The target is a killer toxin Kp4 domain-containing protein from the fungal family Aspergillaceae, possibly a single domain of it. Its site is a patch of strands bordered by loops, and the binder is a nanobody.

Target sequence: MKSIAFLLLAVPLSLADNCRPNIQYCGYNLLKRGNYYAQINDALRDANQPTDETHVDQGLFWCTGGANGEITFISFCQSGCHDGGTGRSDWCN

Starting nanobody: QVQLVESGGGLVQAGGSLRLSCTASGYTYKFWSMAWYRQAPGKERELVAAIFIKGITFYADSVKGRFTISRDNTKNTVSLQMDSLKPEDTAVYYCNAELPSRSSGKPDEFWGQGTQVTVSS

Here is the predicted structure of the unmutated complex.
Amino acid sequence: MKSIAFLLLAVPLSLADNCRPNIQYCGYNLLKRGNYYAQINDALRDANQPTDETHVDQGLFWCTGGANGEITFISFCQSGCHDGGTGRSDWCN
Amino acid sequence: QVQLVESGGGLVQAGGSLRLSCTASGYTYKFWSMAWYRQAPGKERELVAAIFIKGITFYADSVKGRFTISRDNTKNTVSLQMDSLKPEDTAVYYCNAELPSRSSGKPDEFWGQGTQVTVSS
């Protein structure tokens, strides 16, 4: 006799936030915001850029929106990428 | 000095259409984005539609299928065709144009003065 008691745990859905359209983001801020690693790598490769950790973190990207919060590569910030604060665009130092 | 000048606002009945236009004057830039924002009384300004370099477009969910953004590459002009207008589209509409931070310093952003759109029921 098999009695399986299903304990329905309400697992909180960990939602990644899409970027805000028309805002510029440092790569490290996109990674804090959501599951952007694959999109950042794709954007870097599409722009013929290295995909190492430094280019991922210190790249500057424009949020174009869409269903997955799509991004477009702007530039690599050779002197580091500056966090512009909540709700504001980031920029290269 | 860049100035953005909006035109085409006005009063229209629900279900009607308007076309907004915005022209950048002064120095000619290749803007990476041109966009329309709107603000209704008591609400935060919201992005309505944007057109980016390479022709990528964005639309807020509330306007998808009803509004169309377009850009004239030769005149630094962005337009918003607004069809099937609803009373909830009533707002001041602002033109925005932006350049990326390509070297150092904050990105350049430019704003128009706004044009009123009123949709009556």

The target's strands present nonpolar W62 and I74 alongside polar N22, Q24 and T64, with P21 and W91 in the loops. At the start, the binder's CDR1 and CDR2 cover the area around target W62, its framework meets target P21 and N22, and its CDR3 reaches across to target W91. Every structure and effect described here comes from a computer prediction, not a measurement. Each variant is built on and compared with the baseline, the best design so far, and its edits are kept only if it does better.

The first variant makes two CDR2 edits, F52H and I56A. Binder F52 rests against target N22, W62 and T64, and I56 against target T64. The modelled interaction gets weaker. The binder shifts, with H52 hydrogen bonding to target Q24 and contacting W62 and I74, while A56 meets target W62. These contacts may not repay the losses elsewhere, including the hydrogen bond from binder Y37 to target N22.

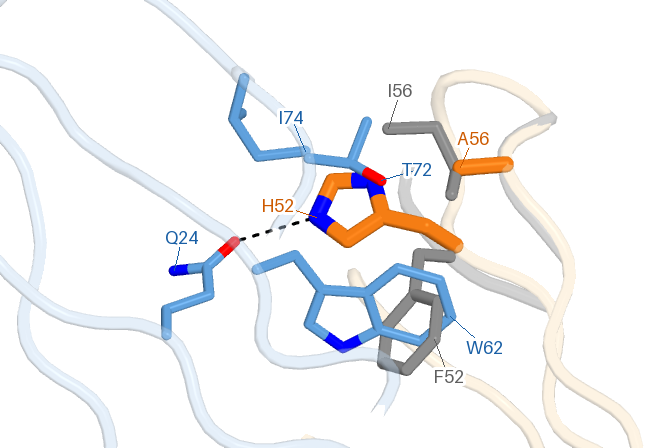
F52H and I56A near target Q24, W62, T72 and I74, with old side chains in gray, new ones in orange and target residues in blue. In every panel, a dashed line is a polar contact in that particular model; the discussion ignores those that don't recur across predictions.

F52H is next paired with G105R in CDR3, where the glycine makes a backbone-to-backbone hydrogen bond with target C92. The result is a large predicted loss. H52 again finds target Q24 in a shifted pose, but R105 has no lasting partner, and binder W32, E98 and P100 leave target W62. Glycine may permit a loop shape that arginine disfavors.

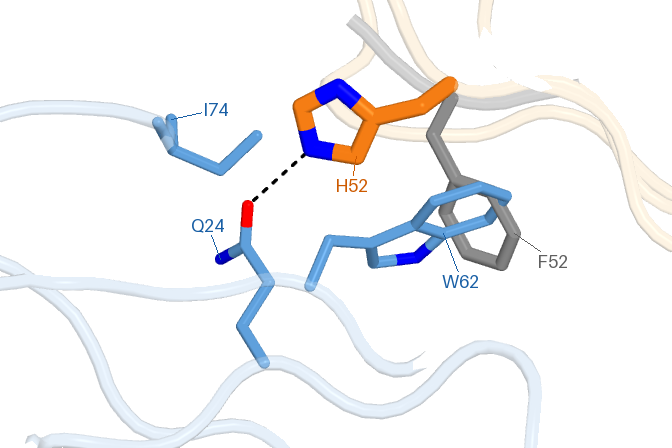
F52H with target Q24, W62 and I74, the old binder overlaid on the new pose.

R102A and K106F remove two positive charges from CDR3. R102 has no stable contact, whereas K106 lies against target W91. By the model, this variant is far less likely to bind. It cannot be placed reliably on the target, so there are no new contacts to explain the result.

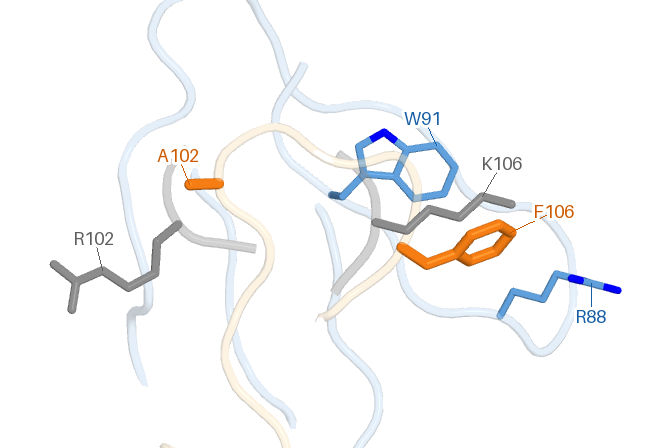
K106F and R102A with target R88 and W91.

S33D changes a CDR1 serine that hydrogen bonds to target N22 and touches W62, while G105A changes the glycine bonded to target C92. The predicted effect is strongly negative, and the binding pose is uncertain. Burying a charge beside target W62 could be costly, as could restricting the CDR3 backbone.

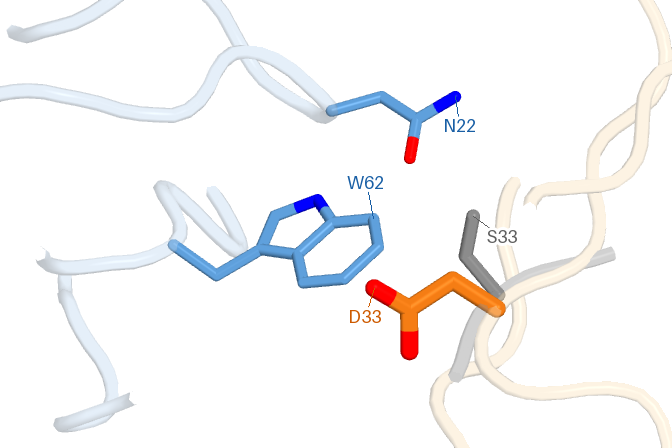
S33D beside target N22 and W62, with the variant overlaid on the baseline pose.

K30S, F58Y and P100Q span all three CDRs. K30 has no regular partner, F58 contacts target P21, and P100 sits on target W62 and I74. The modelled interaction becomes much weaker. In a shifted pose, Y58 extends its contact to target T64 and G65, but Q100 only grazes target W91 and C92. Losing proline's nonpolar packing and rigidity is a plausible cause.

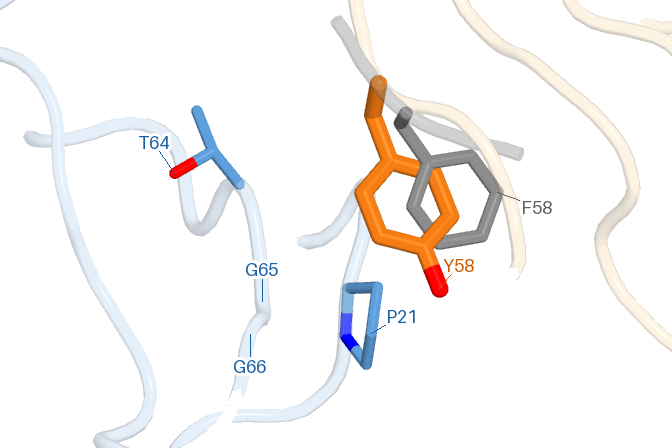
F58Y beside target P21, T64, G65 and G66.

W32I, F52V and E98S shrink three binder side chains that surround target W62. W32 also touches target I74, and F52 target N22 and T64. A large predicted loss follows, with no dependable pose. Removing so much packing at once may leave the site poorly covered, though no single edit can be blamed.

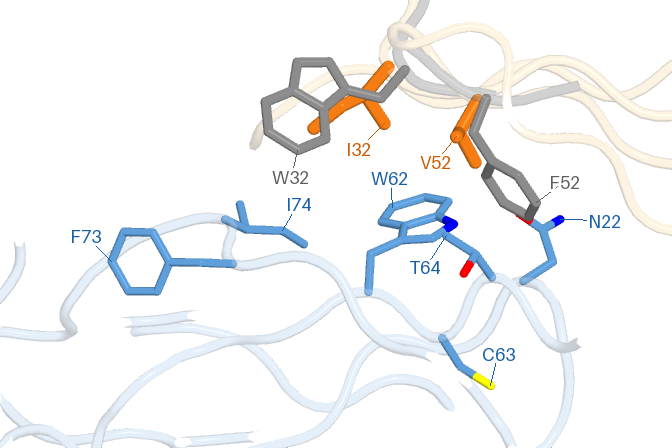
F52V and W32I around target N22, W62, T64 and I74.

S101D and S104N both fall in CDR3. S101 hydrogen bonds through its backbone to target Q24, bonds to the target C92 backbone and touches W91, while S104 skims target C92 and N93. The model makes this variant less likely to bind. N104 keeps its light contacts but D101 holds none of the serine's, which suggests that position 101 accounts for the loss.

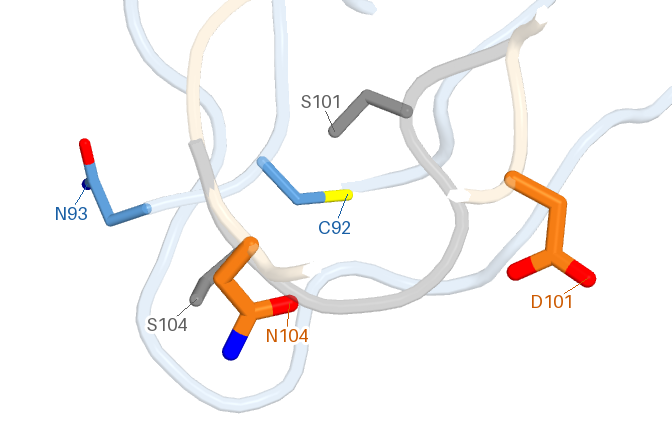
S101D and S104N with target C92 and N93.

P100I, S101T and S103R enlarge three CDR3 residues: the proline on target W62 and I74, the serine linked to target Q24, W91 and C92, and a serine brushing target C92 and N93. The predicted loss is large. I100 only just reaches target Q24, and T101 and R103 make no lasting contact. Binder N96 also loses its bond to target N22. Adjacent beta-branched residues may fit this loop poorly.

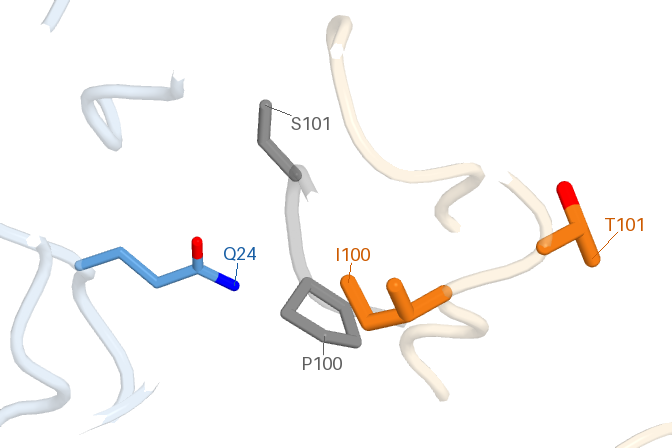
S101T and P100I with target Q24.

S33G and E98V alter two binder residues touching target W62, of which S33 also bonds to target N22. The predicted effect is negative. V98 stays on target W62, but G33 has no hydroxyl and scarcely meets target N22. Binder S101 and P107 also come away from target W91, so both the missing bond and a looser CDR3 may contribute.

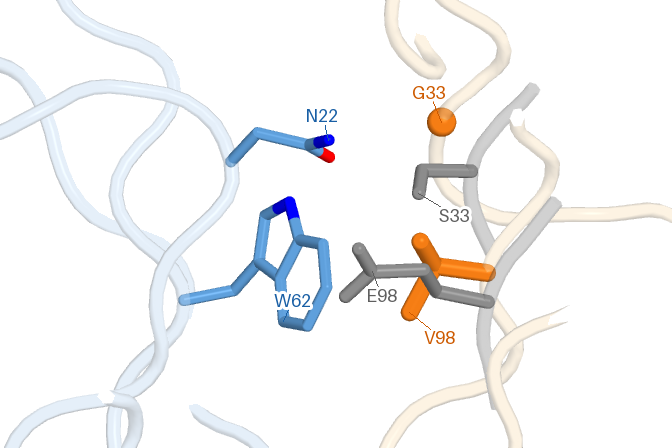
E98V and S33G beside target N22 and W62.

F52P replaces the ring lying on target N22, W62 and T64, and S101H replaces the serine held by target Q24, W91 and C92. Binding becomes far less likely in the model, which settles on no trustworthy pose. Proline could distort CDR2, and histidine could be too bulky for the serine's place.

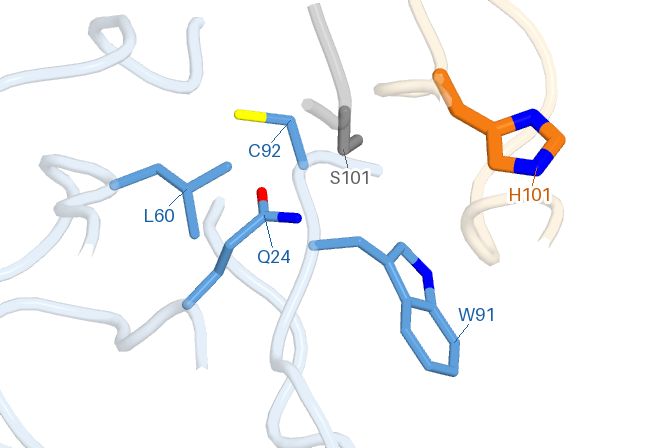
S101H among target Q24, L60, W91 and C92.

F58Y returns with P100R, changing the binder's ring on target P21 and its proline on target W62 and I74. The modelled interaction weakens sharply. Y58 again adds target T64 and G65, but R100 finds no partner, and neighboring S101 loses target Q24 and W91. This fits the idea that proline positions the residues after it.

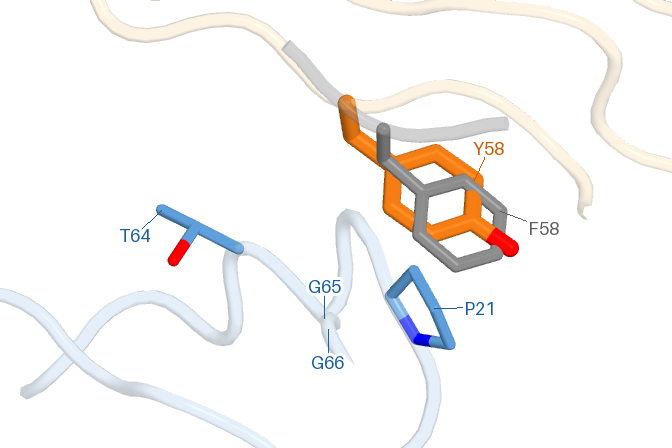
F58Y with target P21 and the stretch from T64 to G66.

S33L, G105W and K106T replace binder residues that bond to target N22, bond to target C92 and lean on target W91, respectively. The predicted effect is heavily negative. No reliable complex emerges, so crowding by large side chains at two small positions is only a possible explanation.

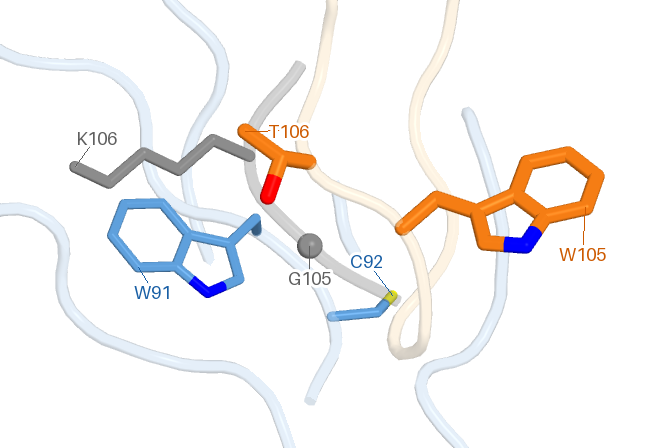
G105W and K106T near target W91 and C92, with the variant overlaid on the baseline pose.

F58Y is now combined with R102L. F58 touches target P21, and R102 has no settled contact. This brings a predicted gain, and both edits enter the baseline. Y58 remains on target P21, while L102 lightly touches target L60, I74, S75 and C92. Leucine may suit this largely nonpolar patch better than a charged arginine, but the contacts are faint and neither edit is tested alone.

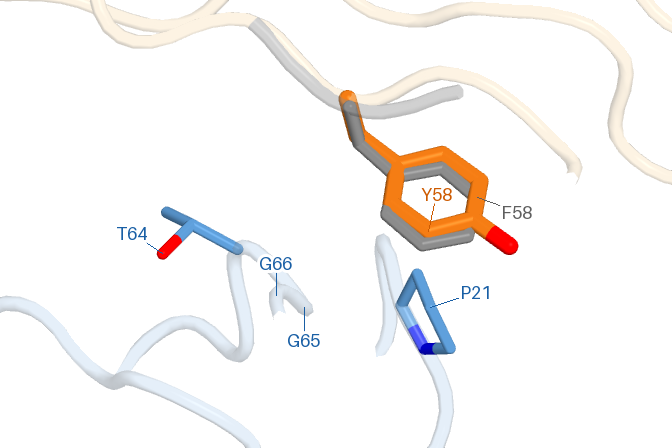
F58Y shown against target P21, T64, G65 and G66.

On this baseline, K30S changes a lysine with no stable partner, and P100Q the proline on target W62 and I74. The variant is much less likely to bind, by the model. Neither new residue engages the target, and binder S101 again loses target Q24 and W91. The resemblance to the P100R variant points to the proline as a support for CDR3.

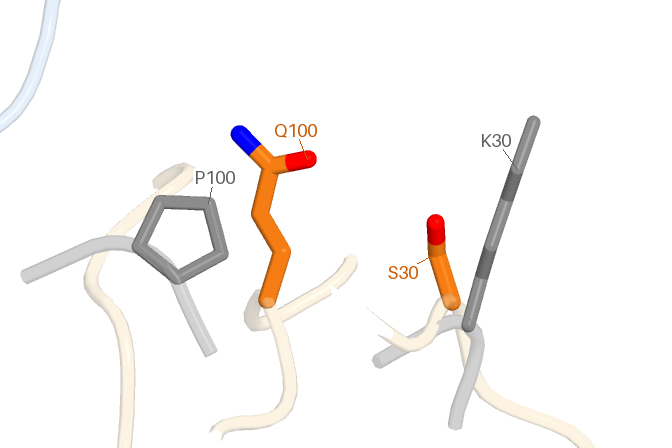
P100Q and K30S, with no target residue close enough to be drawn.

W32I, F52H and K106R make one edit in each CDR. W32 lies on target W62 and I74, F52 lies on target N22, W62 and T64, and K106 now only brushes target W91. The modelled interaction gets stronger, and all three edits are carried forward.

The binder shifts so that I32 meets target Q24, while H52 hydrogen bonds to that glutamine and rests on target W62 and I74. R106 lies against target W91 and bonds to the target G84 backbone. Binder A50 and K54 gain contacts, although Y37 loses its bond to target N22. Histidine and arginine each offer a flat surface with hydrogen bonding groups, which may suit this mixed site. Since H52 also reaches target Q24 in two losing variants, the gain probably depends on the combination.

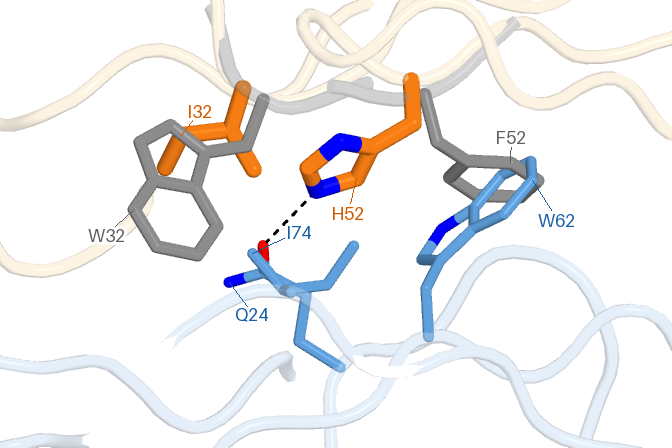
F52H and W32I with target Q24, W62 and I74, the old binder overlaid on the new pose.

S103V and G105R act on CDR3 in the shifted pose, where S103 has no regular contact and G105 just skims target W91. The outcome is a large predicted loss. Neither new side chain holds on to the target, though binder D108 gains a salt bridge with target R88. The contacts do not explain a loss this large, and an altered loop shape is one possibility.

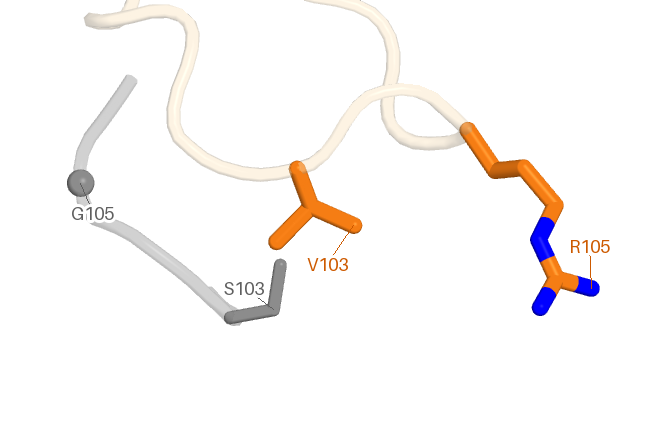
G105R and S103V, with no target residue near enough to show.

P100Q accompanies G105R in another variant. The proline no longer has a lasting target contact, and the glycine lies at the edge of target W91. The predicted effect is negative. Both new residues merely graze that tryptophan, binder H52 loses its packing against target Q24, and binder R106 comes near the like-charged target R88. The proline and glycine may matter more for loop shape than for direct contact.

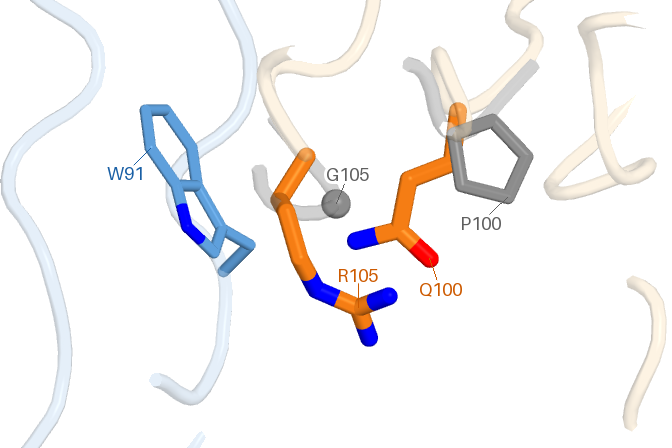
G105R and P100Q with target W91.

I56A is paired with G105R, changing an isoleucine that now sits on target W62 and T72 and the glycine near target W91. The modelled interaction gets much weaker. A56 keeps only target W62, and R105 has no steady partner. Binder R106 loses its bond to target G84 and binder P107 leaves target S89, suggesting that replacing the glycine disturbs its neighbors.

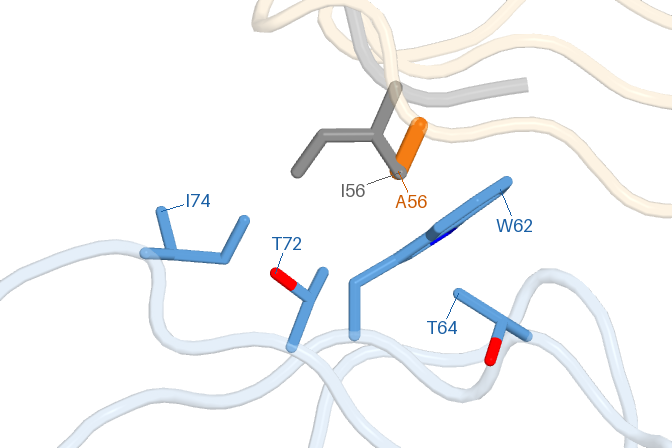
I56A beside target W62, T64, T72 and I74.

I56A is also tried with K30S, changing the same isoleucine on target W62 and T72 and a CDR1 lysine with no fixed contact. By the model, this variant is more likely to bind, and it becomes the baseline. A56 stays on target W62 and S30 remains unengaged. Binder Y58 gains target G65, and the backbone of binder P107 bonds to target R88. Alanine may let CDR2 settle closer, though K30S could also contribute. The contrast with the preceding variant points to G105R as the likely problem there.

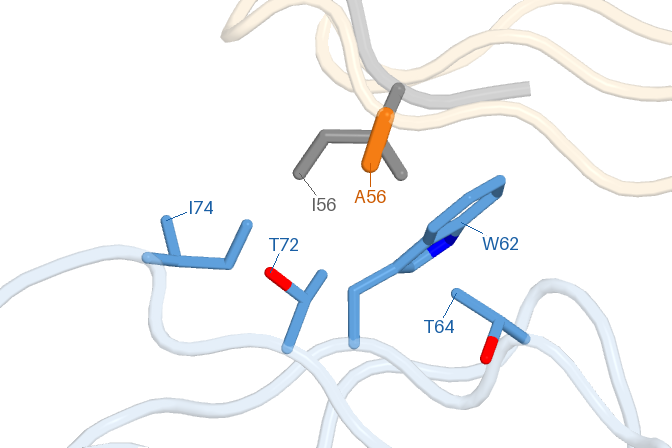
I56A with target W62, T72, I74 and T64 in view.

This design is the best overall, with a large predicted gain over the start. It carries K30S, W32I, F52H, I56A, F58Y, R102L and K106R.

Final nanobody: QVQLVESGGGLVQAGGSLRLSCTASGYTYSFISMAWYRQAPGKERELVAAIHIKGATYYADSVKGRFTISRDNTKNTVSLQMDSLKPEDTAVYYCNAELPSLSSGRPDEFWGQGTQVTVSS

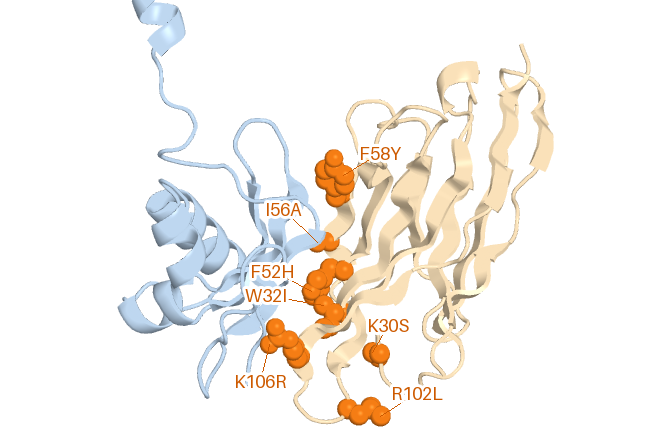
The final complex, with the target in pale blue, the binder in pale orange and side chains that differ from the start as orange spheres.

The predictions favor a binder that covers target W62 and I74 while offering hydrogen bonds to the amides of target N22 and Q24. In the confidently modelled final interface, CDR2 supplies much of this. Small A50 and A56 meet target W62, K54 lies on target I74, and the polar ring of H52 touches both while bonding to target Q24. In CDR1, nonpolar I32 rests on target Q24 and small, polar S33 bonds to target N22. Binder L47 and aromatic Y58 cover target P21, with the tyrosine extending to target T64 and G65.

At the target's W91 loop, the predictions favor a long hydrogen bond donor at binder position 106 and retain P107 beside it, both against the tryptophan, along with binder E98 bonded to target S89. Leucine at binder position 102 and serine at 30 belong to favorable combinations but have no firm final contact.

The edits to avoid are replacements of binder S33, P100, S101 and G105, especially with bulky or charged residues, since every variant that changes one shows a predicted loss. The three in CDR3 may be needed to shape the loop even when they hardly touch the target. Because edits always come in groups, these preferences are better supported as combinations than as rules for single positions.